The target is a putative nucleotidyltransferase from bacteria.

Target sequence: MQLTREQVLAKLSEERDNIRRFGVRSLGLFGSVARGENSSASDLDFLVEFDRKSFDAYMDLKEYLEDLFGGPVDLVLADALKPRLREPILNEIIHAPGL

Starting nanobody, numbered sequentially along the chain: QVQLVESGGGLVQAGGSLRLSCAASGRGFVSNLSGWYRQAPGKQRELVAAIHGSYITYYGDFVKGRFTISRGNAKNTVYLQMNSLSVEDTAVYYCAADNQFLSNGDDDDEDDYDYWGQGTQVTVSS

Modelled complex:
């Protein structure tokens, strides 16, 4: 799949209320798509914070996003992110309004 | 229960190449950090390579561009491509992975990994 950064953000905006029903406090795009460097082999990379973290909410959101974008999604829990890797991800992360 | 199984080790001539694989199995396993470590007899285990998600990689200083870590398409397999091997690379190589739901954001935890494989021997002959 080859979605542009703008297309991904637009879809997230359209689905904001549905995404928030999973208990999502924030959802940001990072990685090659956020940088405009994506290829057909690129995964979509999202950083997520939940109001209350659970395995089921994580897996349900991941499946929802994979269905929405028609391909594999890397869904990273913000509080599992190792400190040495935080700065690179936070420097490129992009949020849709209200997410 | 989660199990990590390494493969691809063996005997290789100096200057040669090997590709190590690490396959993960088990339920409730959601990894984001995977790595390769090595330990030669009488030495401390040391970082060879680590991959966070599908996009951030880092390597031990001794690697000098010779090795590449990657993930398979299904994200349940991690590879280590080792090129330009020397006798000093002889060691047991271990794969390791976290579970996002067991990890926390504390940066003082020296054990960032929740699971370790049993290791695969790499022997480089001159």
């Amino acid at each position: 799949m080859q979605l542009t950064r703008e297309q991904v953000l637009a879809k997230l905006s359209e689905e904001r209320d549905n995404i928030r029903r999973f208990g999502v406090r924030s959802l940001g795009l990072f990685g090659s798509v956020a940088r405009g460097e994506n290829s057909s082999a690129s995964d979509l990379d999202f950083l997520v914070e939940f109001d209350r973290k659970s395995f089921d909410a994580y897996m349900d959101l991941k499946e929802y996003l994979e269905d929405l974008f028609g391909g594999p999604v890397d869904l990273v829990l913000a509080d599992a992110l190792k400190p040495r890797l935080r700065e690179p991800i936070l420097n490129e992360i992009i949020h849709a309004p209200g997410l | 229960q989660v199990q990590l199984v390494e493969s691809g080790g063996g005997l290789v001539q100096a200057g040669g190449s090997l590709r190590l694989s690490c396959a993960a199995s088990g339920r409730g396993f959601v990894s984001n950090l995977s790595g390769w470590y090595r330990q030669a007899p009488g030495k401390q285990r040391e970082l060879v390579a680590a991959i966070h998600g599908s996009y951030i990689t880092y390597y031990g200083d001794f690697v000098k561009g010779r090795f590449t870590i990657s993930r398979g398409n299904a994200k349940n397999t991690v590879y280590l491509q080792m090129n330009s091997l020397s006798v000093e690379d002889t060691a047991v190589y271990y794969c390791a992975a976290d579970n996002q739901f067991l990890s926390n954001g504390d940066d003082d935890d020296e054990d960032d990994y929740d699971y370790w494989g049993q290791g695969t021997q790499v022997t480089v002959s001159s």

All structures here are computer models, and every effect on binding is predicted from them rather than measured.

Does changing the binder's Val30 to Ile, in CDR1, leave predicted binding unchanged? Yes, it is about the same. Valine rests against the target's Phe55 and Tyr58, and the longer isoleucine also reaches Met59. Elsewhere, binder Ser103 loses its hydrogen bond to target Lys82. The starting design remains the baseline, the design on which the next round builds.

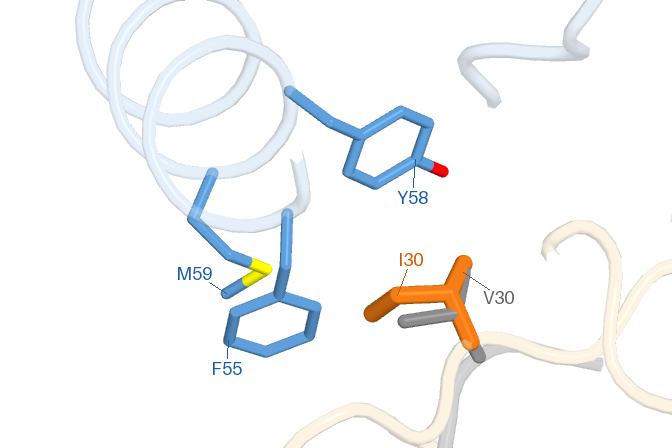
Val30 to Ile beside target Phe55, Tyr58 and Met59, with the old side chain gray, the new one orange and target residues blue. Only one of the repeated predictions is pictured each time, with dashes for its possible hydrogen bonds; the description keeps to bonds found in a majority of the models.

What does Phe101 to Trp, in the binder's CDR3, do to the interaction? It loosens the modelled interaction. Phenylalanine nestles among the target's Lys53, Ser54, Phe55, Tyr58 and Leu77, whereas the tryptophan variant cannot be placed reliably. The larger ring may be too bulky for this site, and Phe101 stays.

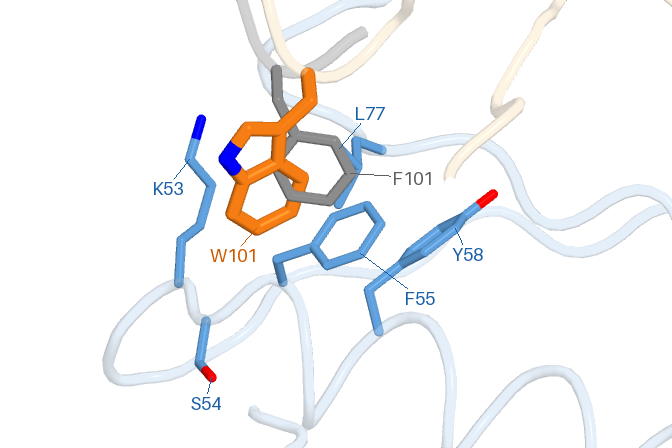
Phe101 to Trp, with target Lys53, Ser54, Phe55, Tyr58 and Leu77.

Does a binder with Tyr55 to Leu, in CDR2, bind more tightly than the baseline? No, it is predicted to bind less tightly. Tyrosine lies against the target's Phe30 and Ile89, and with leucine no dependable pose emerges. A shorter, branched side chain may be a poor substitute for a flat ring here. The replacement is dropped.

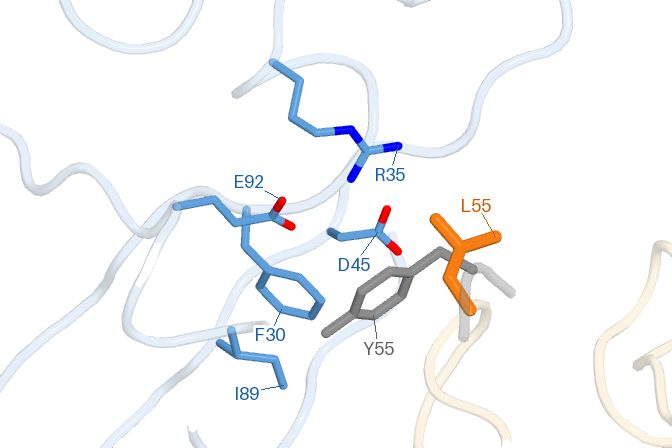
Tyr55 to Leu, with target Phe30, Asp45 and Ile89.

Is binding unchanged by His52 to Phe, also in CDR2? Yes, the prediction hardly moves. Histidine contacts the target's Leu81, Lys82 and Leu85. Phenylalanine keeps the leucines and trades Lys82 for Ile89, while binder Ile56 loses touch with target Leu85. A nonpolar ring suits these neighbors, but it seems only to redistribute the packing, and the baseline stands.

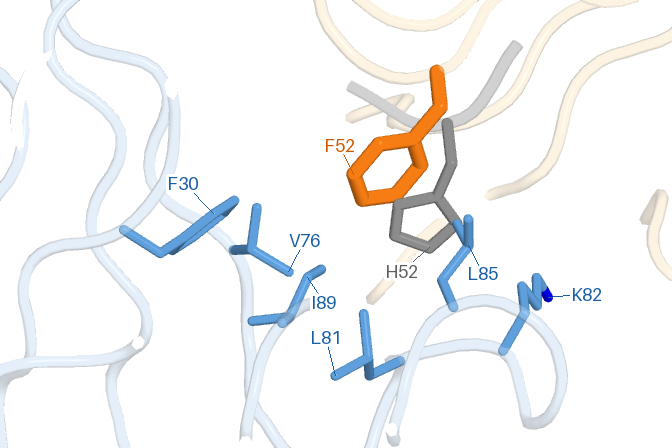
His52 to Phe, with target Leu81, Lys82, Leu85 and Ile89.

What happens when the binder takes Val30 to Ile together with Gln100 to His and Phe101 to Asp in CDR3? The predicted interaction loosens sharply. In the baseline, Gln100 hydrogen bonds to the backbone of target Leu77 and leans on Ala80. The variant has no trustworthy pose and is discarded. Putting a charge in Phe101's largely nonpolar site is a plausible cause, though this round cannot separate the replacements.

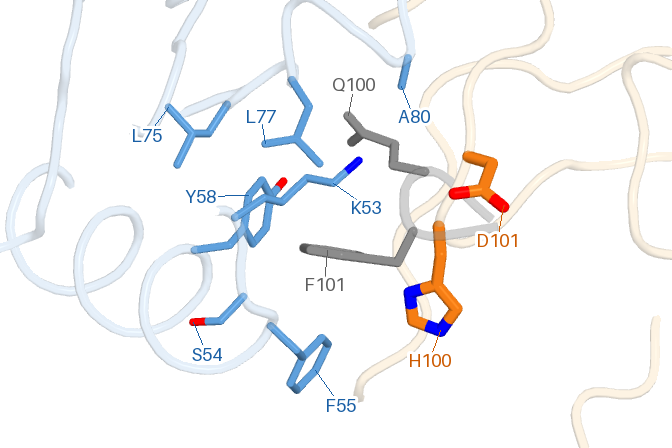
Gln100 to His and Phe101 to Asp, laid onto the baseline pose beside target Phe55, Tyr58, Leu77 and Ala80.

Does a CDR3 carrying Phe101 to Pro, Asp107 to Glu and Asp112 to Asn grip the target more tightly? No, computed binding is far weaker. Beforehand, binder Asp107 only grazes target Pro83, and binder Asp112 sits against target Lys82. Afterward, the binder's position is uncertain. Proline removes the aromatic ring and constrains the backbone, which could be costly, but the other replacements may contribute. None is kept.

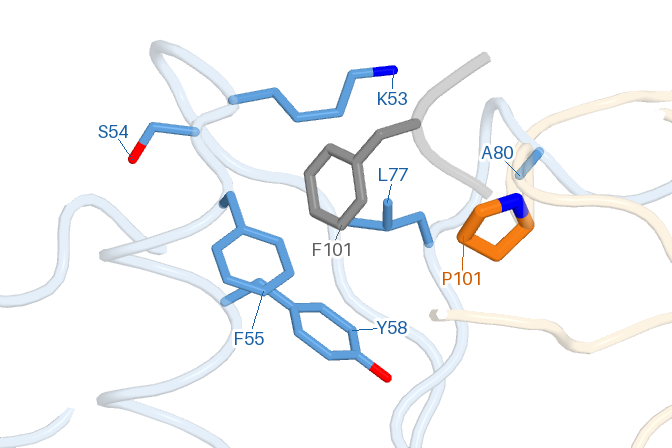
Phe101 to Pro, laid onto the baseline pose beside target Phe55, Tyr58 and Leu77.

Do Gly28 to Leu in CDR1, plus Ser54 to Gly and Tyr55 to Phe in CDR2, leave binding where it was? Yes, roughly, by prediction. Leu28 packs against target Phe55, which glycine only brushed, while Gly54 gives up serine's hydrogen bond to target Asp74. The binder's new phenylalanine keeps target Phe30 and Ile89 and adds Leu85, consistent with a ring being useful here. Other contacts come and go, apparently in balance, and the baseline is retained.

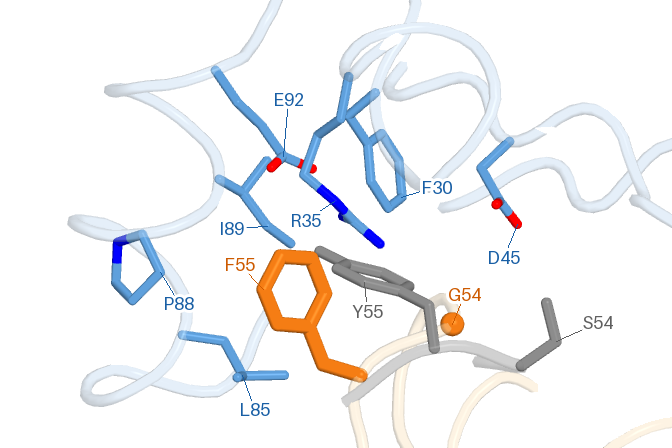
Tyr55 to Phe and Ser54 to Gly, with target Phe30, Leu85 and Ile89.

How does the interaction respond to the binder's Val30 to Ile, Tyr55 to Met and Tyr58 to Val? It is predicted to loosen. The binder's Tyr58, in CDR2, only skims target Arg84 and Leu85, and the variant gives no reliable structure to compare. Losing the ring at binder position 55 would fit the earlier leucine result, though that is an inference from a combined change. The set is dropped.

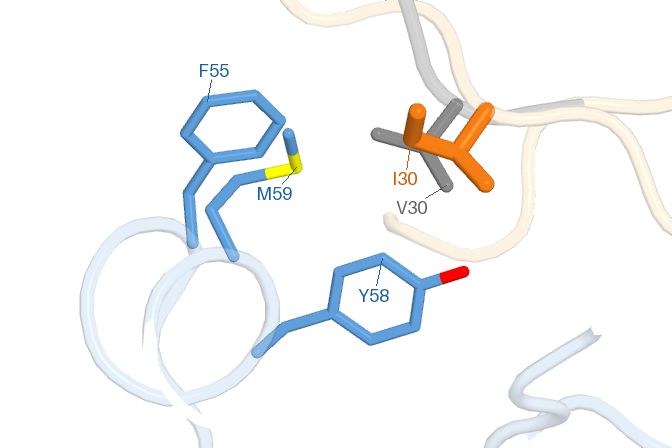
Val30 to Ile, with target Phe55, Tyr58 and Met59.

Does the binder hold more tightly with His52 to Phe and Gly53 to Leu in CDR2, plus Asp107 to Leu in CDR3? Yes, it is predicted to bind more tightly. Gly53 scarcely reaches target Asp74, but leucine packs against Phe30, Asp74 and Val76. Phe52 now meets target Val76, Leu85 and Ile89, while Leu107 makes only glancing contact with Arg84 and Leu85.

Binder Ser54 loses its hydrogen bond to target Asp74 along the way. Since Phe52 alone was neutral, filling the space beside position 53 is an attractive explanation, although no variant isolates it. All three replacements enter the baseline.

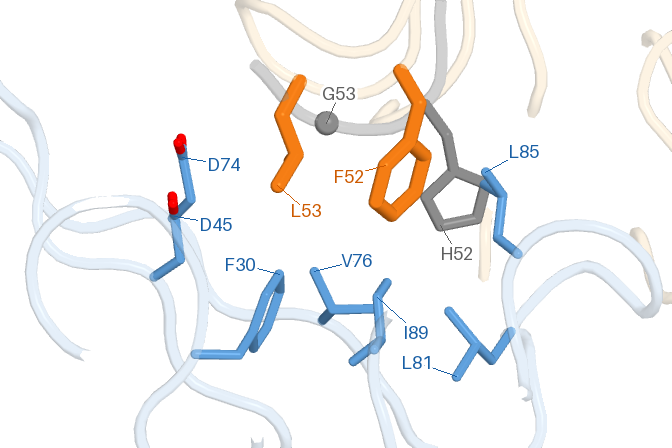
His52 to Phe and Gly53 to Leu, with target Phe30, Asp74, Val76, Leu85 and Ile89.

What does changing the binder's Leu53 to Arg do? It loosens the computed interaction. Arginine forms a salt bridge with target Asp74 and hydrogen bonds to target Tyr58 and the Leu75 backbone, but it gives up Phe30. Binder Gln100 also loses its own bond to that backbone. The new polar contacts may not repay the cost of stripping water from a charged group, so Leu53 stays.

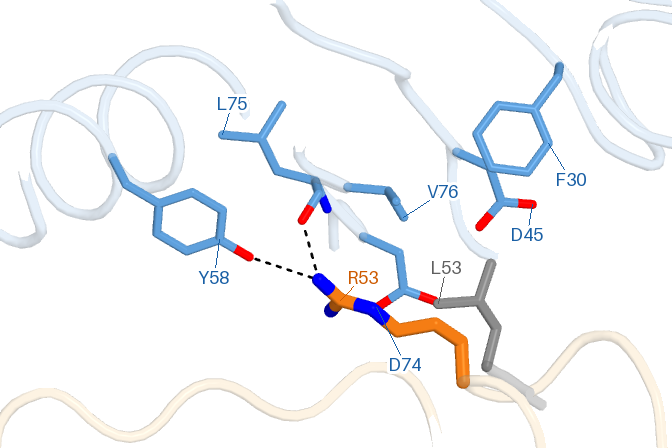
Leu53 to Arg, with target Phe30, Tyr58, Asp74, Leu75 and Val76.

Is binding unchanged when CDR3 takes Phe101 to Met, Asp106 to Glu and Asp108 to Trp? Yes, it is expected to be much the same. Flexible, nonpolar methionine reaches the same target residues as phenylalanine. Glu106 loses aspartate's salt bridge and backbone hydrogen bond with target Arg84, while Trp108 exchanges a salt bridge to Arg84 for packing against it and Leu85. These effects may offset one another, and the baseline does not change.

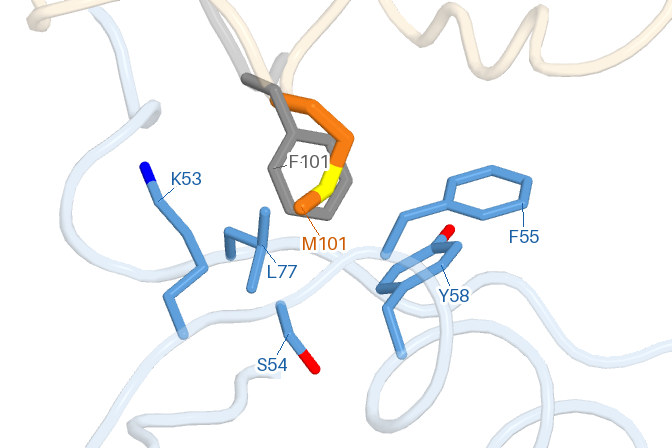
Phe101 to Met, with target Lys53, Ser54, Phe55, Tyr58 and Leu77.

Does the binder's Tyr58 to Glu give tighter binding than the baseline? No, predicted binding is about as tight. Packing against target Leu85 gives way to a salt bridge with Arg84. It looks like an even trade, perhaps because water competes for both charges, and it is not carried forward.

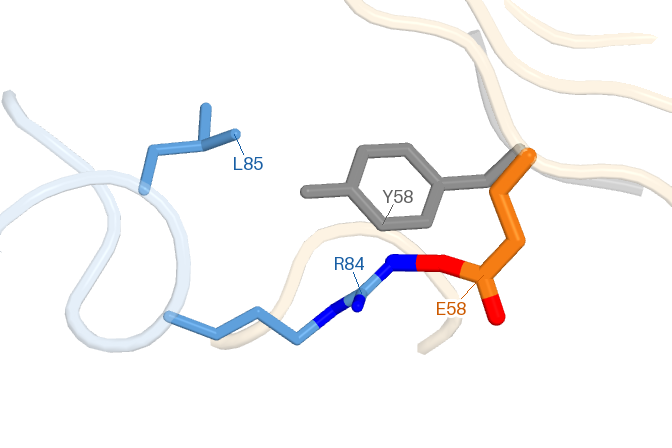
Binder Tyr58 to Glu, with target Arg84 and Leu85.

What does Gln100 to Pro, in CDR3, do to the interaction? It tightens the predicted interaction greatly. In this baseline, glutamine hydrogen bonds to target Tyr58 and the backbone of Leu75 and Leu77, whereas proline merely brushes Lys53, Leu77 and Ala80. Elsewhere, binder Phe52 trades target Ile89 for Lys82, and binder Tyr55 gains contact with target Asp45.

These contacts do not explain so large a gain. Proline restricts the backbone, so it may hold the loop in a shape that presents neighboring Phe101 well. Pro100 joins the baseline.

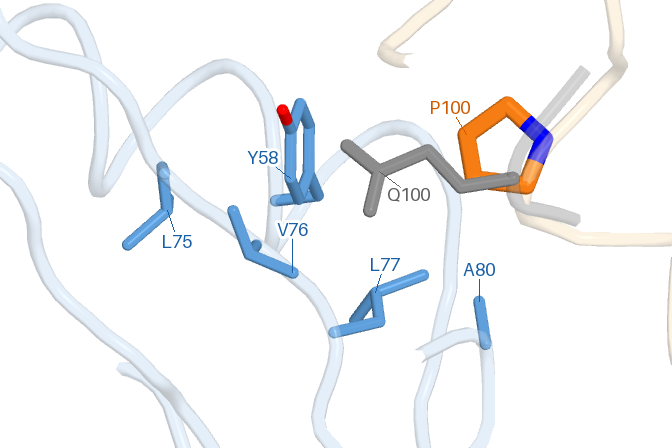
Gln100 to Pro, with target Tyr58, Leu75, Leu77 and Ala80.

Do the binder replacements Val30 to Ile, Tyr58 to Asp and Asp112 to Gly leave binding unchanged? No, predicted binding goes up. Ile30 again reaches target Met59, Asp58 forms a salt bridge with target Arg84, and Gly112 surrenders one with target Lys82. In CDR3, Asn104 gains a hydrogen bond to the backbone of target Asp79 and contact with Ala80.

Ile30 and an acid at binder position 58 were each neutral in earlier backgrounds, so the credit belongs to the set, which becomes the baseline.

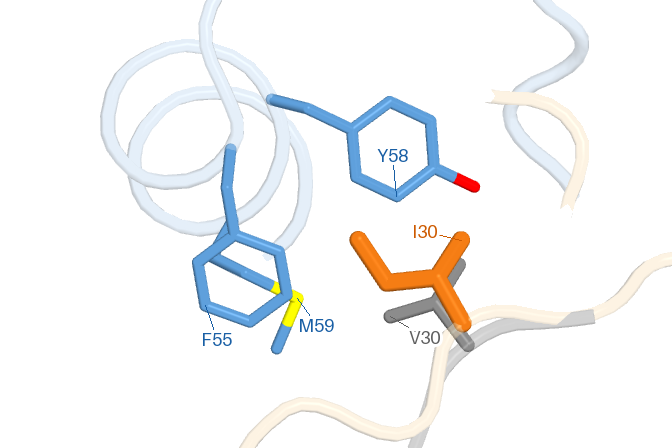
Val30 to Ile, with target Phe55, Tyr58 and Met59.

Does a binder with Phe52 to Met, Ser54 to Leu and Phe101 to Leu bind more tightly? No, it is predicted to bind far less tightly. Met52 keeps target Leu85 but exchanges Val76 and Lys82 for Leu81, and Leu101 no longer reaches target Tyr58. Leu54 puts a greasy group near the target's acidic Asp43, Asp45 and Asp74.

The binder also shifts, breaking its Tyr55 hydrogen bond to target Asp45 and its framework Lys75 salt bridge to target Asp74. Any of the replacements could be responsible, and none is kept.

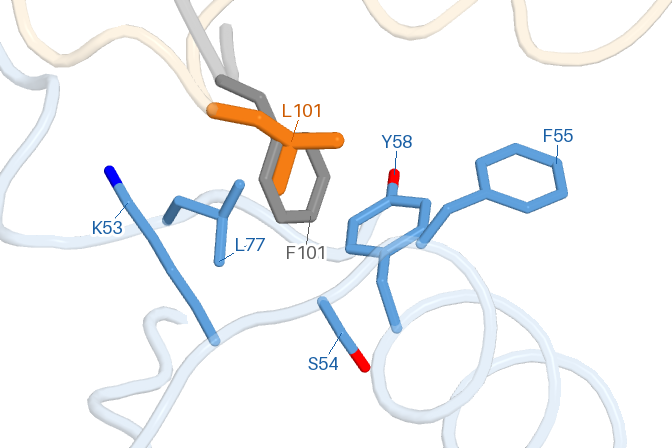
Phe101 to Leu, with target Lys53, Ser54, Phe55, Tyr58 and Leu77.

What is the effect of the binder's Ile30 to Trp, Leu53 to Asn and Leu107 to Gln? The modelled interaction becomes much looser. Trp30 touches the same residues as isoleucine. Asn53 hydrogen bonds to target Asp45 but leaves Phe30 and Val76, and binder Tyr55 loses its hold on Asp45. Gln107 only grazes target Lys82 and Arg84, where leucine packed. As with arginine, a polar residue at position 53 may sacrifice useful nonpolar contact, though it is not isolated here. The baseline stands.

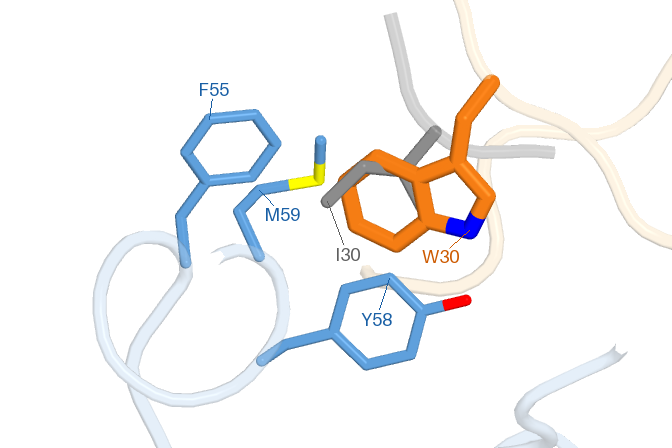
Ile30 to Trp, with target Phe55, Tyr58 and Met59.

The best design overall carries Val30 to Ile, His52 to Phe, Gly53 to Leu, Tyr58 to Asp, Gln100 to Pro, Asp107 to Leu and Asp112 to Gly. Its interface is modelled with confidence, and it is predicted to bind far better than the start.

Final sequence: QVQLVESGGGLVQAGGSLRLSCAASGRGFISNLSGWYRQAPGKQRELVAAIFLSYITDYGDFVKGRFTISRGNAKNTVYLQMNSLSVEDTAVYYCAADNPFLSNGDLDDEDGYDYWGQGTQVTVSS

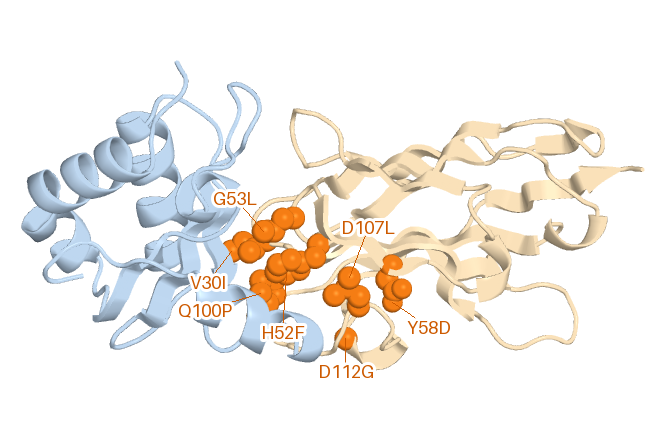
The final complex, with the target pale blue, the binder pale orange and side chains that differ from the start as orange spheres.

For this target, the predictions favor nonpolar packing bordered by complementary charges. Binder Phe101 and Ile30 cover the target's Phe55 and Tyr58, with methionine tolerated at 101 in one combination. In CDR2, Phe52 and Leu53 cover target Phe30, Val76 and Leu85, and position 55 does best with an aromatic ring. Proline at binder position 100 gives the clearest single gain, possibly through loop shape.

Around that core, the favored design pairs binder Asp58, Asp106 and Asp108 with target Arg84, binder Asp98 with target Lys82, and binder Lys75 with target Asp43 and Asp74. The predictions argue against tryptophan at binder position 101, leucine at 55 and arginine at 53. Less certainly, because they came in combinations, they disfavor aspartate, proline or leucine at 101, methionine at 55 and asparagine at 53. An extra salt bridge or hydrogen bond is not, on its own, a reason to expect tighter binding.